# Mutating a nanobody against an oxidoreductase dimerisation domain

The nanobody covered a patch of loops, strand and helix on its target, a bacterial protein containing a pyridine nucleotide-disulphide oxidoreductase dimerisation domain. All structures and binding effects described here were computed, and only experiment could confirm them.

Target sequence: MAYTGLNEVEARRAGFHPVSGFVTVQSRATAYPGASPIHIRLVADRPTGRLLGAQMVGKEGAVGRTNVVAACLHRPTPLEELALMDLCYAPPFSPSWDPLHIAAQECLKKF

Starting nanobody: QVQLQESGGGLVQPGGSLRLSCAASGTSISYRRVGWYRQAPGKERELVASINGYDKPFYAESVEGRFTISRDNVKNTLYLQMNSLKPEDTAMYYCRDFFTDSWGQGTQVTVSS

The predicted pose of the binder on its target:
């Protein structure tokens, strides 16, 4: 339901070498009410690791996390930076591992 | 202070091999994207190979099957094994740490009969 940047098809047409990572994780710590699945796809450029885009679906937290990626796209950002980015952690509102961190790690493994 | 020091360049005949090294200091290159670029006279610097923190490599089409990138986390050193060298591979070769955007000074590779 939320997206930013390029998908794989658009990335290829723009001359990149896309690689995607896809995860389904919980929007907040499972011990708290209202946790729901969030589906995240990240698209990166294989030679440099540059983050190219994201597509996300979920009842909660998809738009906010899509905006984190959108901010990263204002300049070339290696996917490794997203994987290590110091994001806010608050158990009522996020798991101990942010879904974006998990998605970035899974994408890096698919290179 | 991140420092990258390349070595292993030299003059070699076509079909020959060289192994480049890039010793890193002031930071660990474990779990990071690092890579090799090259620049021939009058040309732009181009990516040759990179390796991410999960040891997944990428190679430019011009070198695929001939070059192998690897990393030794104990020695904090990045390598480029270059086989079946061609005159077109003649260039200054640079090591890059993508996380710190740090570059080495380069090592010259010359492939000539």
């Amino acid at each position: 339901m939320a997206y930013t940047g390029l998908n794989e098809v658009e990335a290829r047409r723009a001359g990149f070498h896309p690689v995607s990572g896809f995860v389904t994780v919980q929007s907040r710590a499972t011990a708290y009410p209202g946790a729901s699945p969030i589906h995240i796809r990240l698209v990166a450029d294989r030679p440099t690791g540059r983050l190219l885009g994201a597509q996300m679906v979920g009842k909660e937290g998809a738009v906010g996390r899509t905006n984190v990626v959108a901010a990263c796209l204002h300049r070339p950002t290696p996917l490794e930076e997203l994987a290590l980015m110091d994001l806010c952690y608050a158990p009522p509102f996020s798991p101990s591992w942010d879904p974006l961190h998990i998605a970035a790690q899974e994408c890096l493994k698919k290179f | 202070q991140v420092q990258l020091q390349e070595s292993g360049g030299g003059l070699v005949q076509p079909g020959g091999s060289l192994r480049l090294s890039c010793a890193a200091s002031g930071t660990s290159i474990s779990y990071r994207r690092v890579g090799w670029y090259r620049q021939a006279p009058g040309k732009e610097r181009e990516l040759v190979a990179s390796i991410n923190g999960y040891d997944k490599p990428f190679y430019a089409e011009s070198v695929e099957g001939r070059f192998t990138i690897s990393r030794d986390n104990v020695k904090n050193t990045l390598y480029l094994q270059m086989n079946s060298l061609k005159p077109e591979d003649t260039a200054m070769y640079y090591c890059r740490d993508f996380f710190t955007d740090s570059w080495g000074q380069g090592t010259q590779v010359t492939v000539s009969s």

Residues were numbered sequentially along each chain, not by an antibody scheme. The target's patch included the stretch from Arg46 to Gly49, the helical Glu80, Leu108 and Lys109, and the terminal Phe111. Each round mutated the reference, meaning the best nanobody so far, initially the starting one.

1. Benchmarked against the reference, Arg33Glu + Tyr54Phe + Phe99Leu ranked far lower for predicted binding. Arg33, in CDR1, had formed a salt bridge with the target's Glu80, where glutamate would bring like charges together. Tyr54 in CDR2 had touched the target's Leu108 and Lys109, and Phe99 in CDR3 its Glu81. The variant could not be placed reliably, and no mutation could be blamed alone.

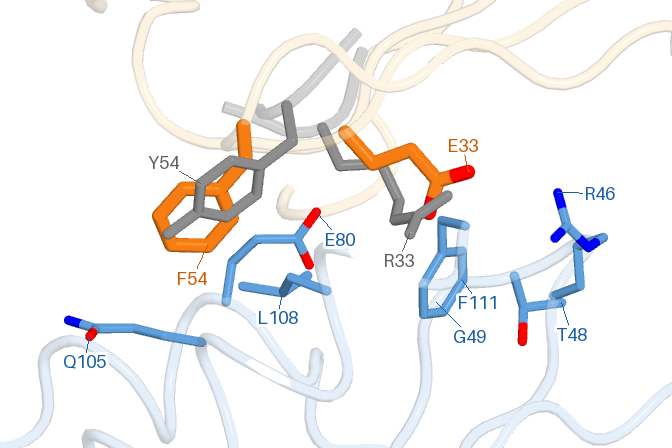
Arg33Glu and Tyr54Phe near the target's Thr48, Glu80 and Leu108, with old side chains gray, new ones orange and target residues blue. Throughout, dashed lines are the polar contacts of just the one model drawn; the discussion ignores those that don't recur across predictions.

2. When Phe58Tyr was introduced, the modelled complex was about as tight as before. Both rings at this CDR2 position lay against the target's Arg46 and Pro47, and the added hydroxyl brought no new contact. The reference stayed.

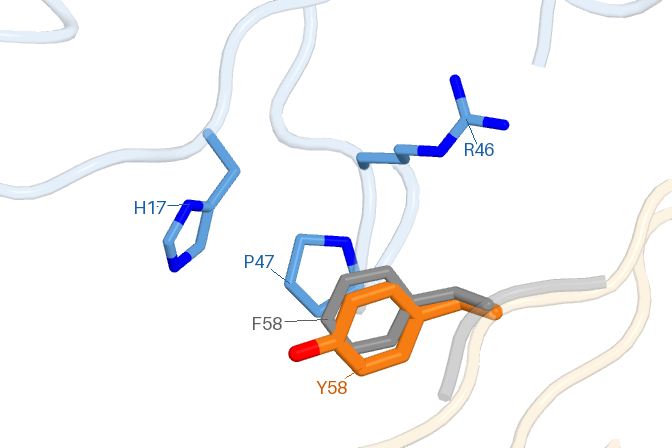
Phe58Tyr beside the target's His17, Arg46 and Pro47.

3. The Lys56Met variant was predicted to bind worse. Lys56, in CDR2, had rested against the target's Phe111. Methionine kept a long, flexible chain without the charge, but no dependable pose emerged, and the contacts did not explain the loss.

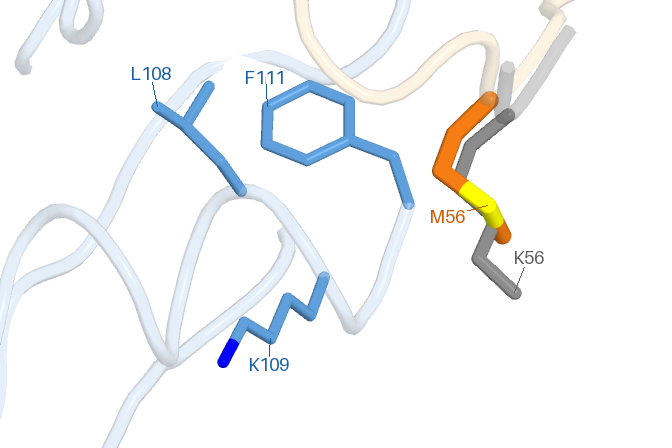
Lys56Met beside the target's Leu108, Lys109 and Phe111.

4. Arg33Thr + Tyr54Asp + Phe58Asp was marked as a far worse binder in the prediction. It removed the arginine that reached the target's Glu80 and replaced the rings facing its Leu108 and Pro47 with small acids. Lost nonpolar contact was a plausible cause, though the pose was uncertain and the effects inseparable.

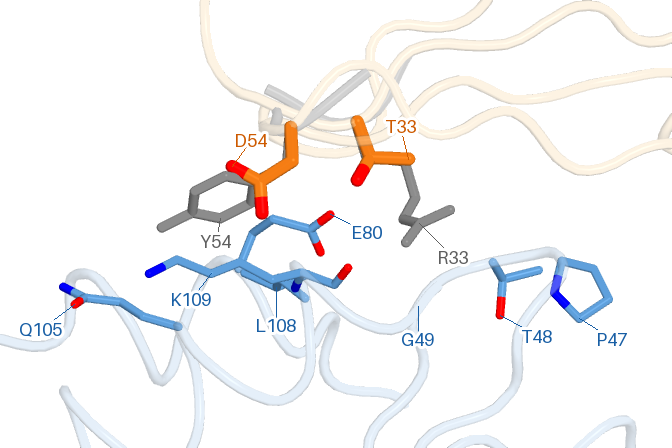
Arg33Thr and Tyr54Asp, overlaid on the earlier pose, near the target's Thr48, Glu80 and Leu108.

5. For Phe58Trp, the computed verdict was stabilizing for binding. Tryptophan met the same target residues, Arg46 and Pro47, and the nanobody's Arg33 gained a hydrogen bond to the target's Pro47 backbone. The broader ring probably covered this loop better than phenylalanine or tyrosine had. This variant became the reference.

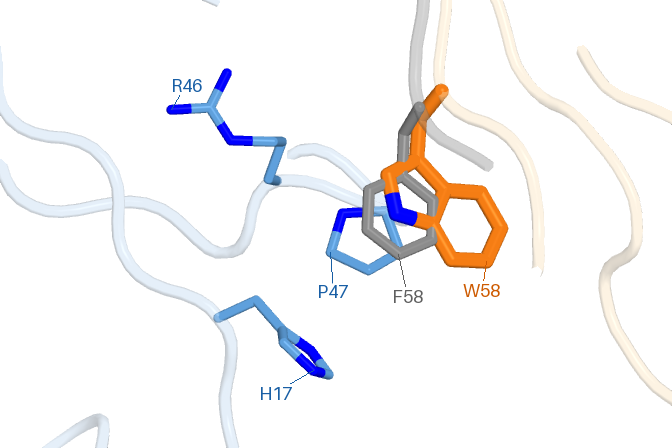
Phe58Trp beside the target's His17, Arg46 and Pro47.

6. Against the new reference, Arg33His + Lys56Leu + Phe98Ile ranked far higher for predicted binding. His33 gave up the salt bridge to the target's Glu80 and the hydrogen bond to its Thr48 backbone, but kept the bond to Pro47 and nestled against Pro47, Thr48, Gly49 and Phe111. Leu56 touched the target's Lys109 as well as Phe111, while Ile98, in CDR3, retained the contact with its Thr48.

Elsewhere, the nanobody's Asn52 reached the target's Phe111, its Pro57 backbone bonded to the target's Arg46, and its Phe99 left the target's Glu81 and gained Thr48. The interface seemed to have settled into a closer fit, although this round could not apportion the credit. All three mutations joined Trp58 in the reference.

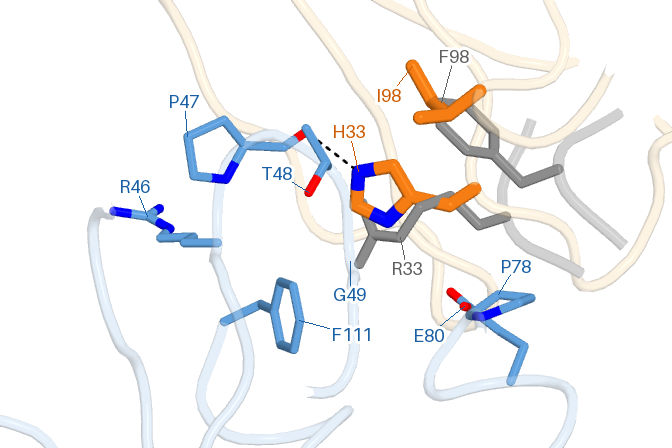
Arg33His and Phe98Ile near the target's Pro47, Thr48, Gly49 and Phe111.

7. With His33Glu, the modelled complex was far weaker and its arrangement unresolved. Histidine had hydrogen-bonded to the backbone of the target's Pro47. A charged glutamate cannot donate such a bond to a carbonyl, and the target's nearby Glu80 may also have repelled it.

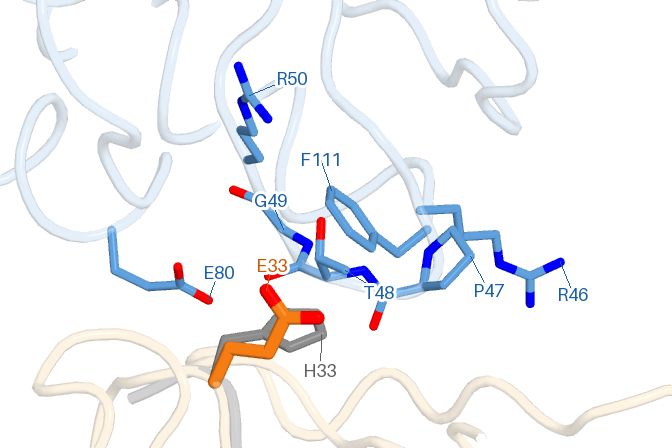
His33Glu, overlaid on the earlier pose, near the target's Pro47, Thr48 and Glu80.

8. The Leu56Tyr variant was expected to bind far worse. Tyrosine still touched the target's Lys109 and Phe111, but the neighbouring Pro57 lost its backbone hydrogen bond to the target's Arg46. The larger ring may have nudged CDR2 out of position.

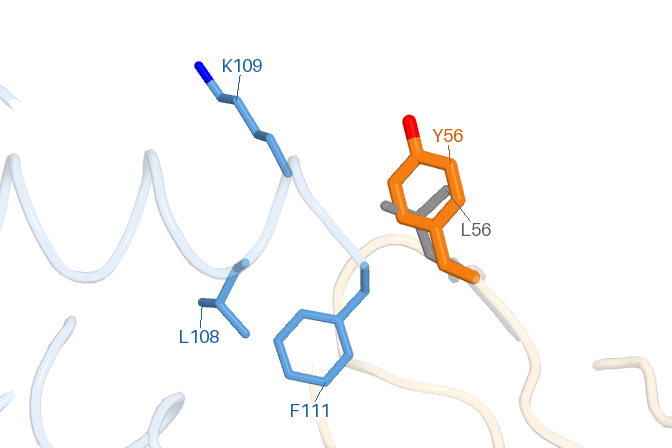
Leu56Tyr beside the target's Leu108, Lys109 and Phe111.

9. Asn52Asp was predicted to be a far worse binder, with no trustworthy pose. Asn52, in CDR2, had hydrogen-bonded to the backbone of the target's Leu108 and touched both Leu108 and Phe111. Aspartate has nearly the same shape, so the likely faults were the lost amide donor and a charge set against nonpolar groups.

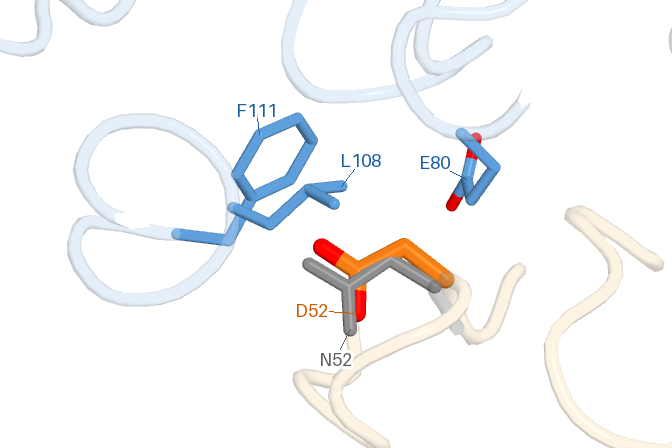
Asn52Asp, overlaid on the earlier pose, near the target's Glu80, Leu108 and Phe111.

10. Leu56Trp was computed to be strongly destabilizing for binding. Leucine had fitted against the target's Lys109 and Phe111, whereas the tryptophan variant found no convincing position. Together with the tyrosine result, this suggested limited room for a ring.

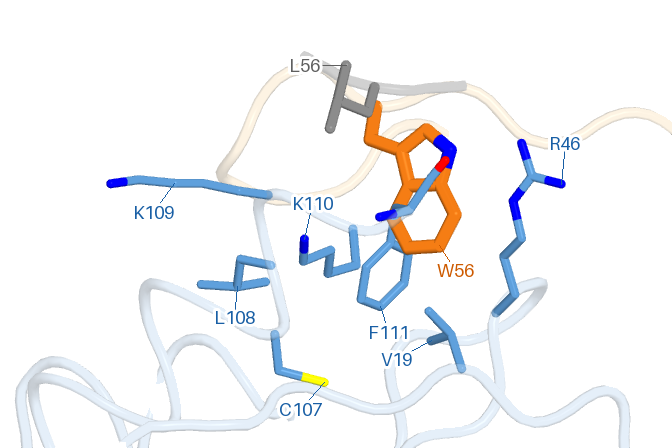
Leu56Trp, overlaid on the earlier pose, near the target's Arg46, Lys109 and Phe111.

11. Compared with the reference, Arg32Asn + His33Leu + Trp58Glu ranked far lower for predicted binding. Arg32, in CDR1, had only grazed the target's Glu80. Leucine could not reproduce histidine's hydrogen bond to the target's Pro47, and glutamate lacked the ring that had covered Arg46 and Pro47. Either loss could have mattered, but the complex was too uncertain to say.

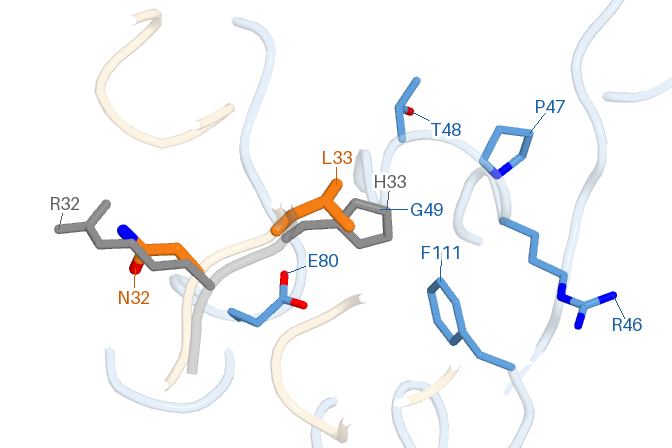
His33Leu and Arg32Asn, overlaid on the earlier pose, near the target's Pro47, Thr48 and Glu80.

12. When His33Lys was introduced, the predicted complex was far weaker and could not be positioned with confidence. Lysine can donate hydrogen bonds and might have paired with the target's Glu80. Its flexible chain was presumably a poor substitute for a compact ring between the target's Pro47 and Phe111.

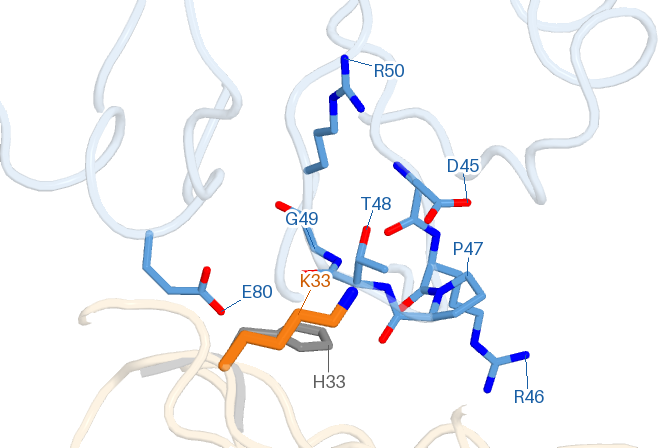
His33Lys, overlaid on the earlier pose, near the target's Pro47, Gly49 and Glu80.

13. The Phe99Lys variant was predicted to bind far worse, and its pose was unclear. In the reference, Phe99 spanned two target segments, Thr48 to Arg50 and Pro76 to Pro78. Lysine removed the flat nonpolar face and probably brought an unwelcome positive charge near the target's Arg50.

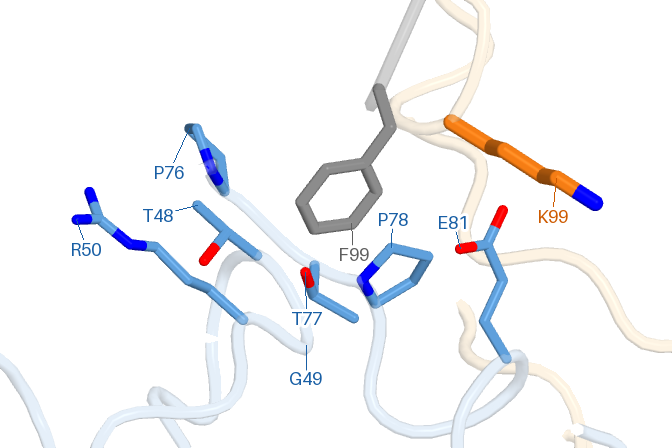
Phe99Lys, overlaid on the earlier pose, near the target's Thr48, Arg50 and Pro78.

14. Pro57Asn emerged from the calculation as a far worse binder. The backbone hydrogen bond from this CDR2 position to the target's Arg46 survived, so the contacts did not explain the result. Proline restricts backbone motion and may have held the loop in shape.

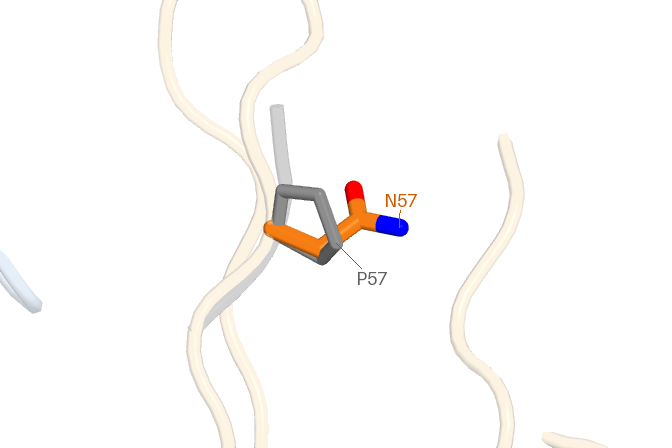
Pro57Asn, with the old nanobody overlaid on the new pose and no target residue close enough to be drawn.

15. For Asn52Val + Gly53Arg + Phe99Met, the computed verdict was strongly destabilizing. Valine lacked the amide that had bonded to the target's Leu108, and methionine lacked the ring that had met its Pro76 to Pro78. Arginine added bulk in CDR2, where the Gly53 backbone had bonded to the target's Glu80. No reliable pose emerged, and the three effects could not be separated.

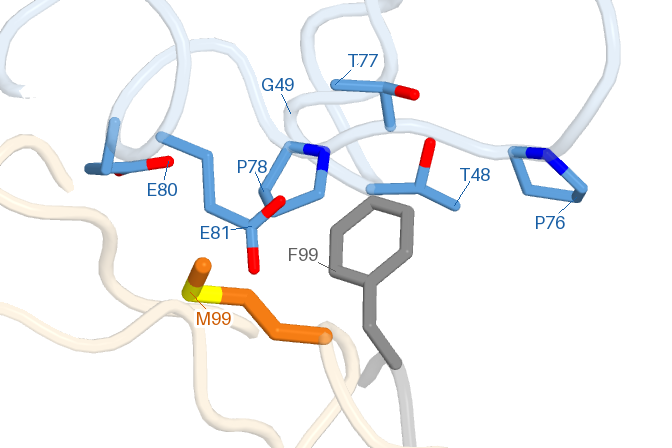
Phe99Met, overlaid on the earlier pose, near the target's Thr48, Pro76 and Pro78.

16. Benchmarked against the reference, His33Arg ranked far lower for predicted binding. This reversion restored the salt bridge with the target's Glu80 but lost histidine's contacts with Pro47, Thr48, Gly49 and Phe111. The nanobody's Leu56 and Phe99 also parted from the target's Phe111 and Gly49, respectively. Histidine's own value was thus isolated: in this background, its close fit apparently outweighed a charge pair.

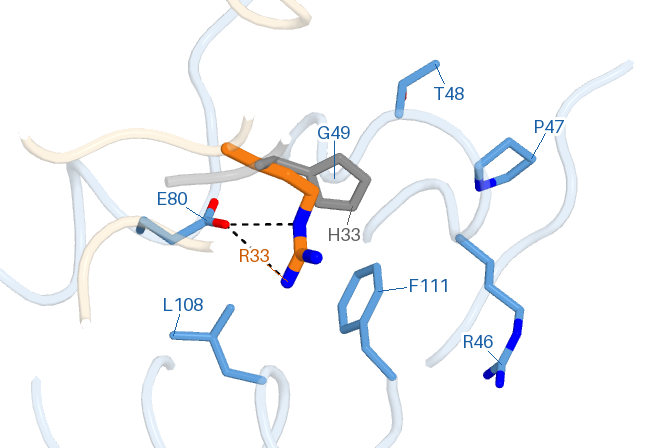
His33Arg near the target's Pro47, Thr48, Glu80 and Phe111.

17. With Ile98Leu, the modelled complex was essentially no different in strength. Both isomers touched the target's Thr48, and although the nanobody's Phe99 lost contact with the target's Thr48 and Gly49, the shift seemed to cost little. The reference kept isoleucine.

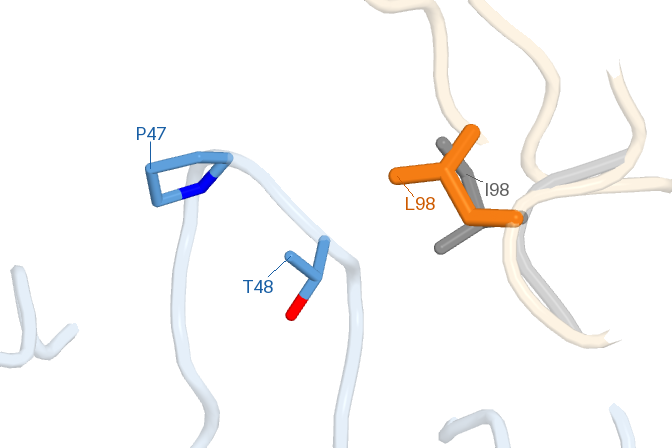
Ile98Leu beside the target's Pro47 and Thr48.

18. The Tyr54Thr variant was expected to bind far worse and gave no credible pose. The tyrosine ring had lain against the target's helical Leu108 and Lys109. Threonine kept a hydroxyl but was probably too short to cover them.

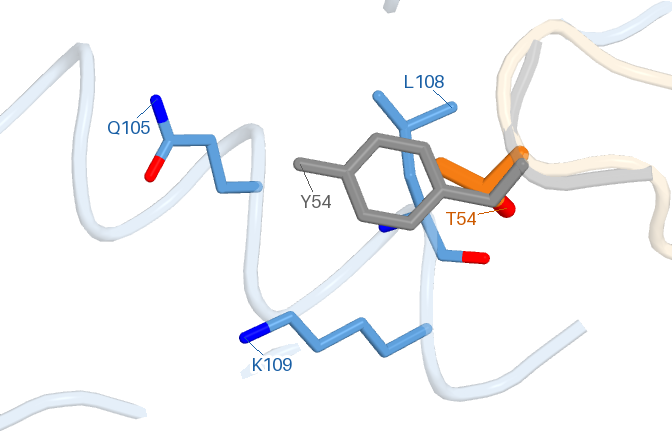
Tyr54Thr, overlaid on the earlier pose, near the target's Gln105, Leu108 and Lys109.

19. Leu56Phe + Trp58Tyr + Phe99Leu was predicted to be a far worse binder. It put a ring beside the target's Lys109 and Phe111, narrowed the one over Arg46 and Pro47, and removed the one facing Pro76 to Pro78. All three positions stayed largely nonpolar, which suggested that shape mattered, but the placement was doubtful and no single cause could be assigned.

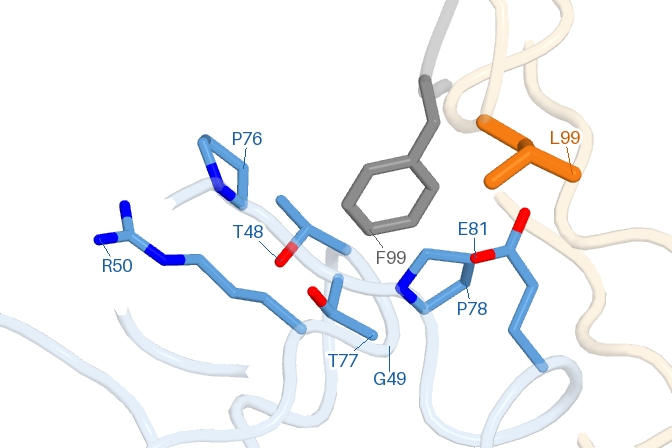
Phe99Leu, overlaid on the earlier pose, near the target's Thr48, Arg50 and Pro78.

The best design overall was the reference from round 6, carrying Arg33His + Lys56Leu + Phe58Trp + Phe98Ile. It was predicted to bind far better than the starting nanobody, and its interface was modelled with moderate confidence.

Final nanobody: QVQLQESGGGLVQPGGSLRLSCAASGTSISYRHVGWYRQAPGKERELVASINGYDLPWYAESVEGRFTISRDNVKNTLYLQMNSLKPEDTAMYYCRDIFTDSWGQGTQVTVSS

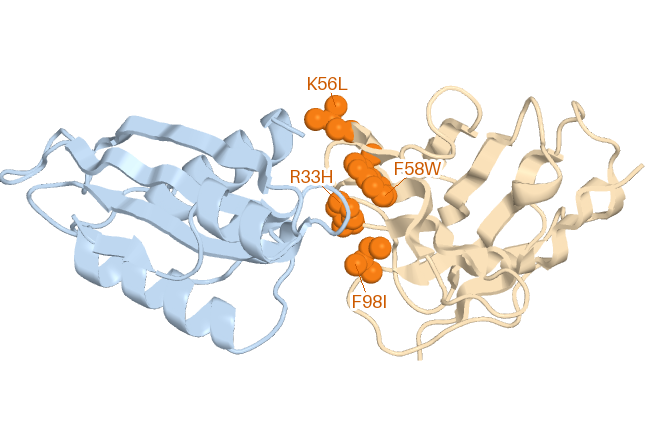
The whole final complex, with the target pale blue, the nanobody pale orange and side chains that differ from the start as orange spheres.

The predictions favored a binder that fitted closely around the target's Arg46 to Gly49 and bonded to its exposed backbone. On the nanobody, this meant histidine at 33, tryptophan at 58 and either isoleucine or leucine at 98, with Phe99 extending the contact to the target's Pro76 to Pro78. Against the target's Leu108, Lys109 and Phe111, they favored the amide of Asn52, the ring of Tyr54 and a compact nonpolar side chain such as Leu56, with proline retained at 57.

They disfavored glutamate, lysine or arginine in place of His33, even when arginine formed a salt bridge. Also to be avoided were an acid at 52, a small side chain at 54, bulky rings at 56, asparagine at 57 and lysine at 99.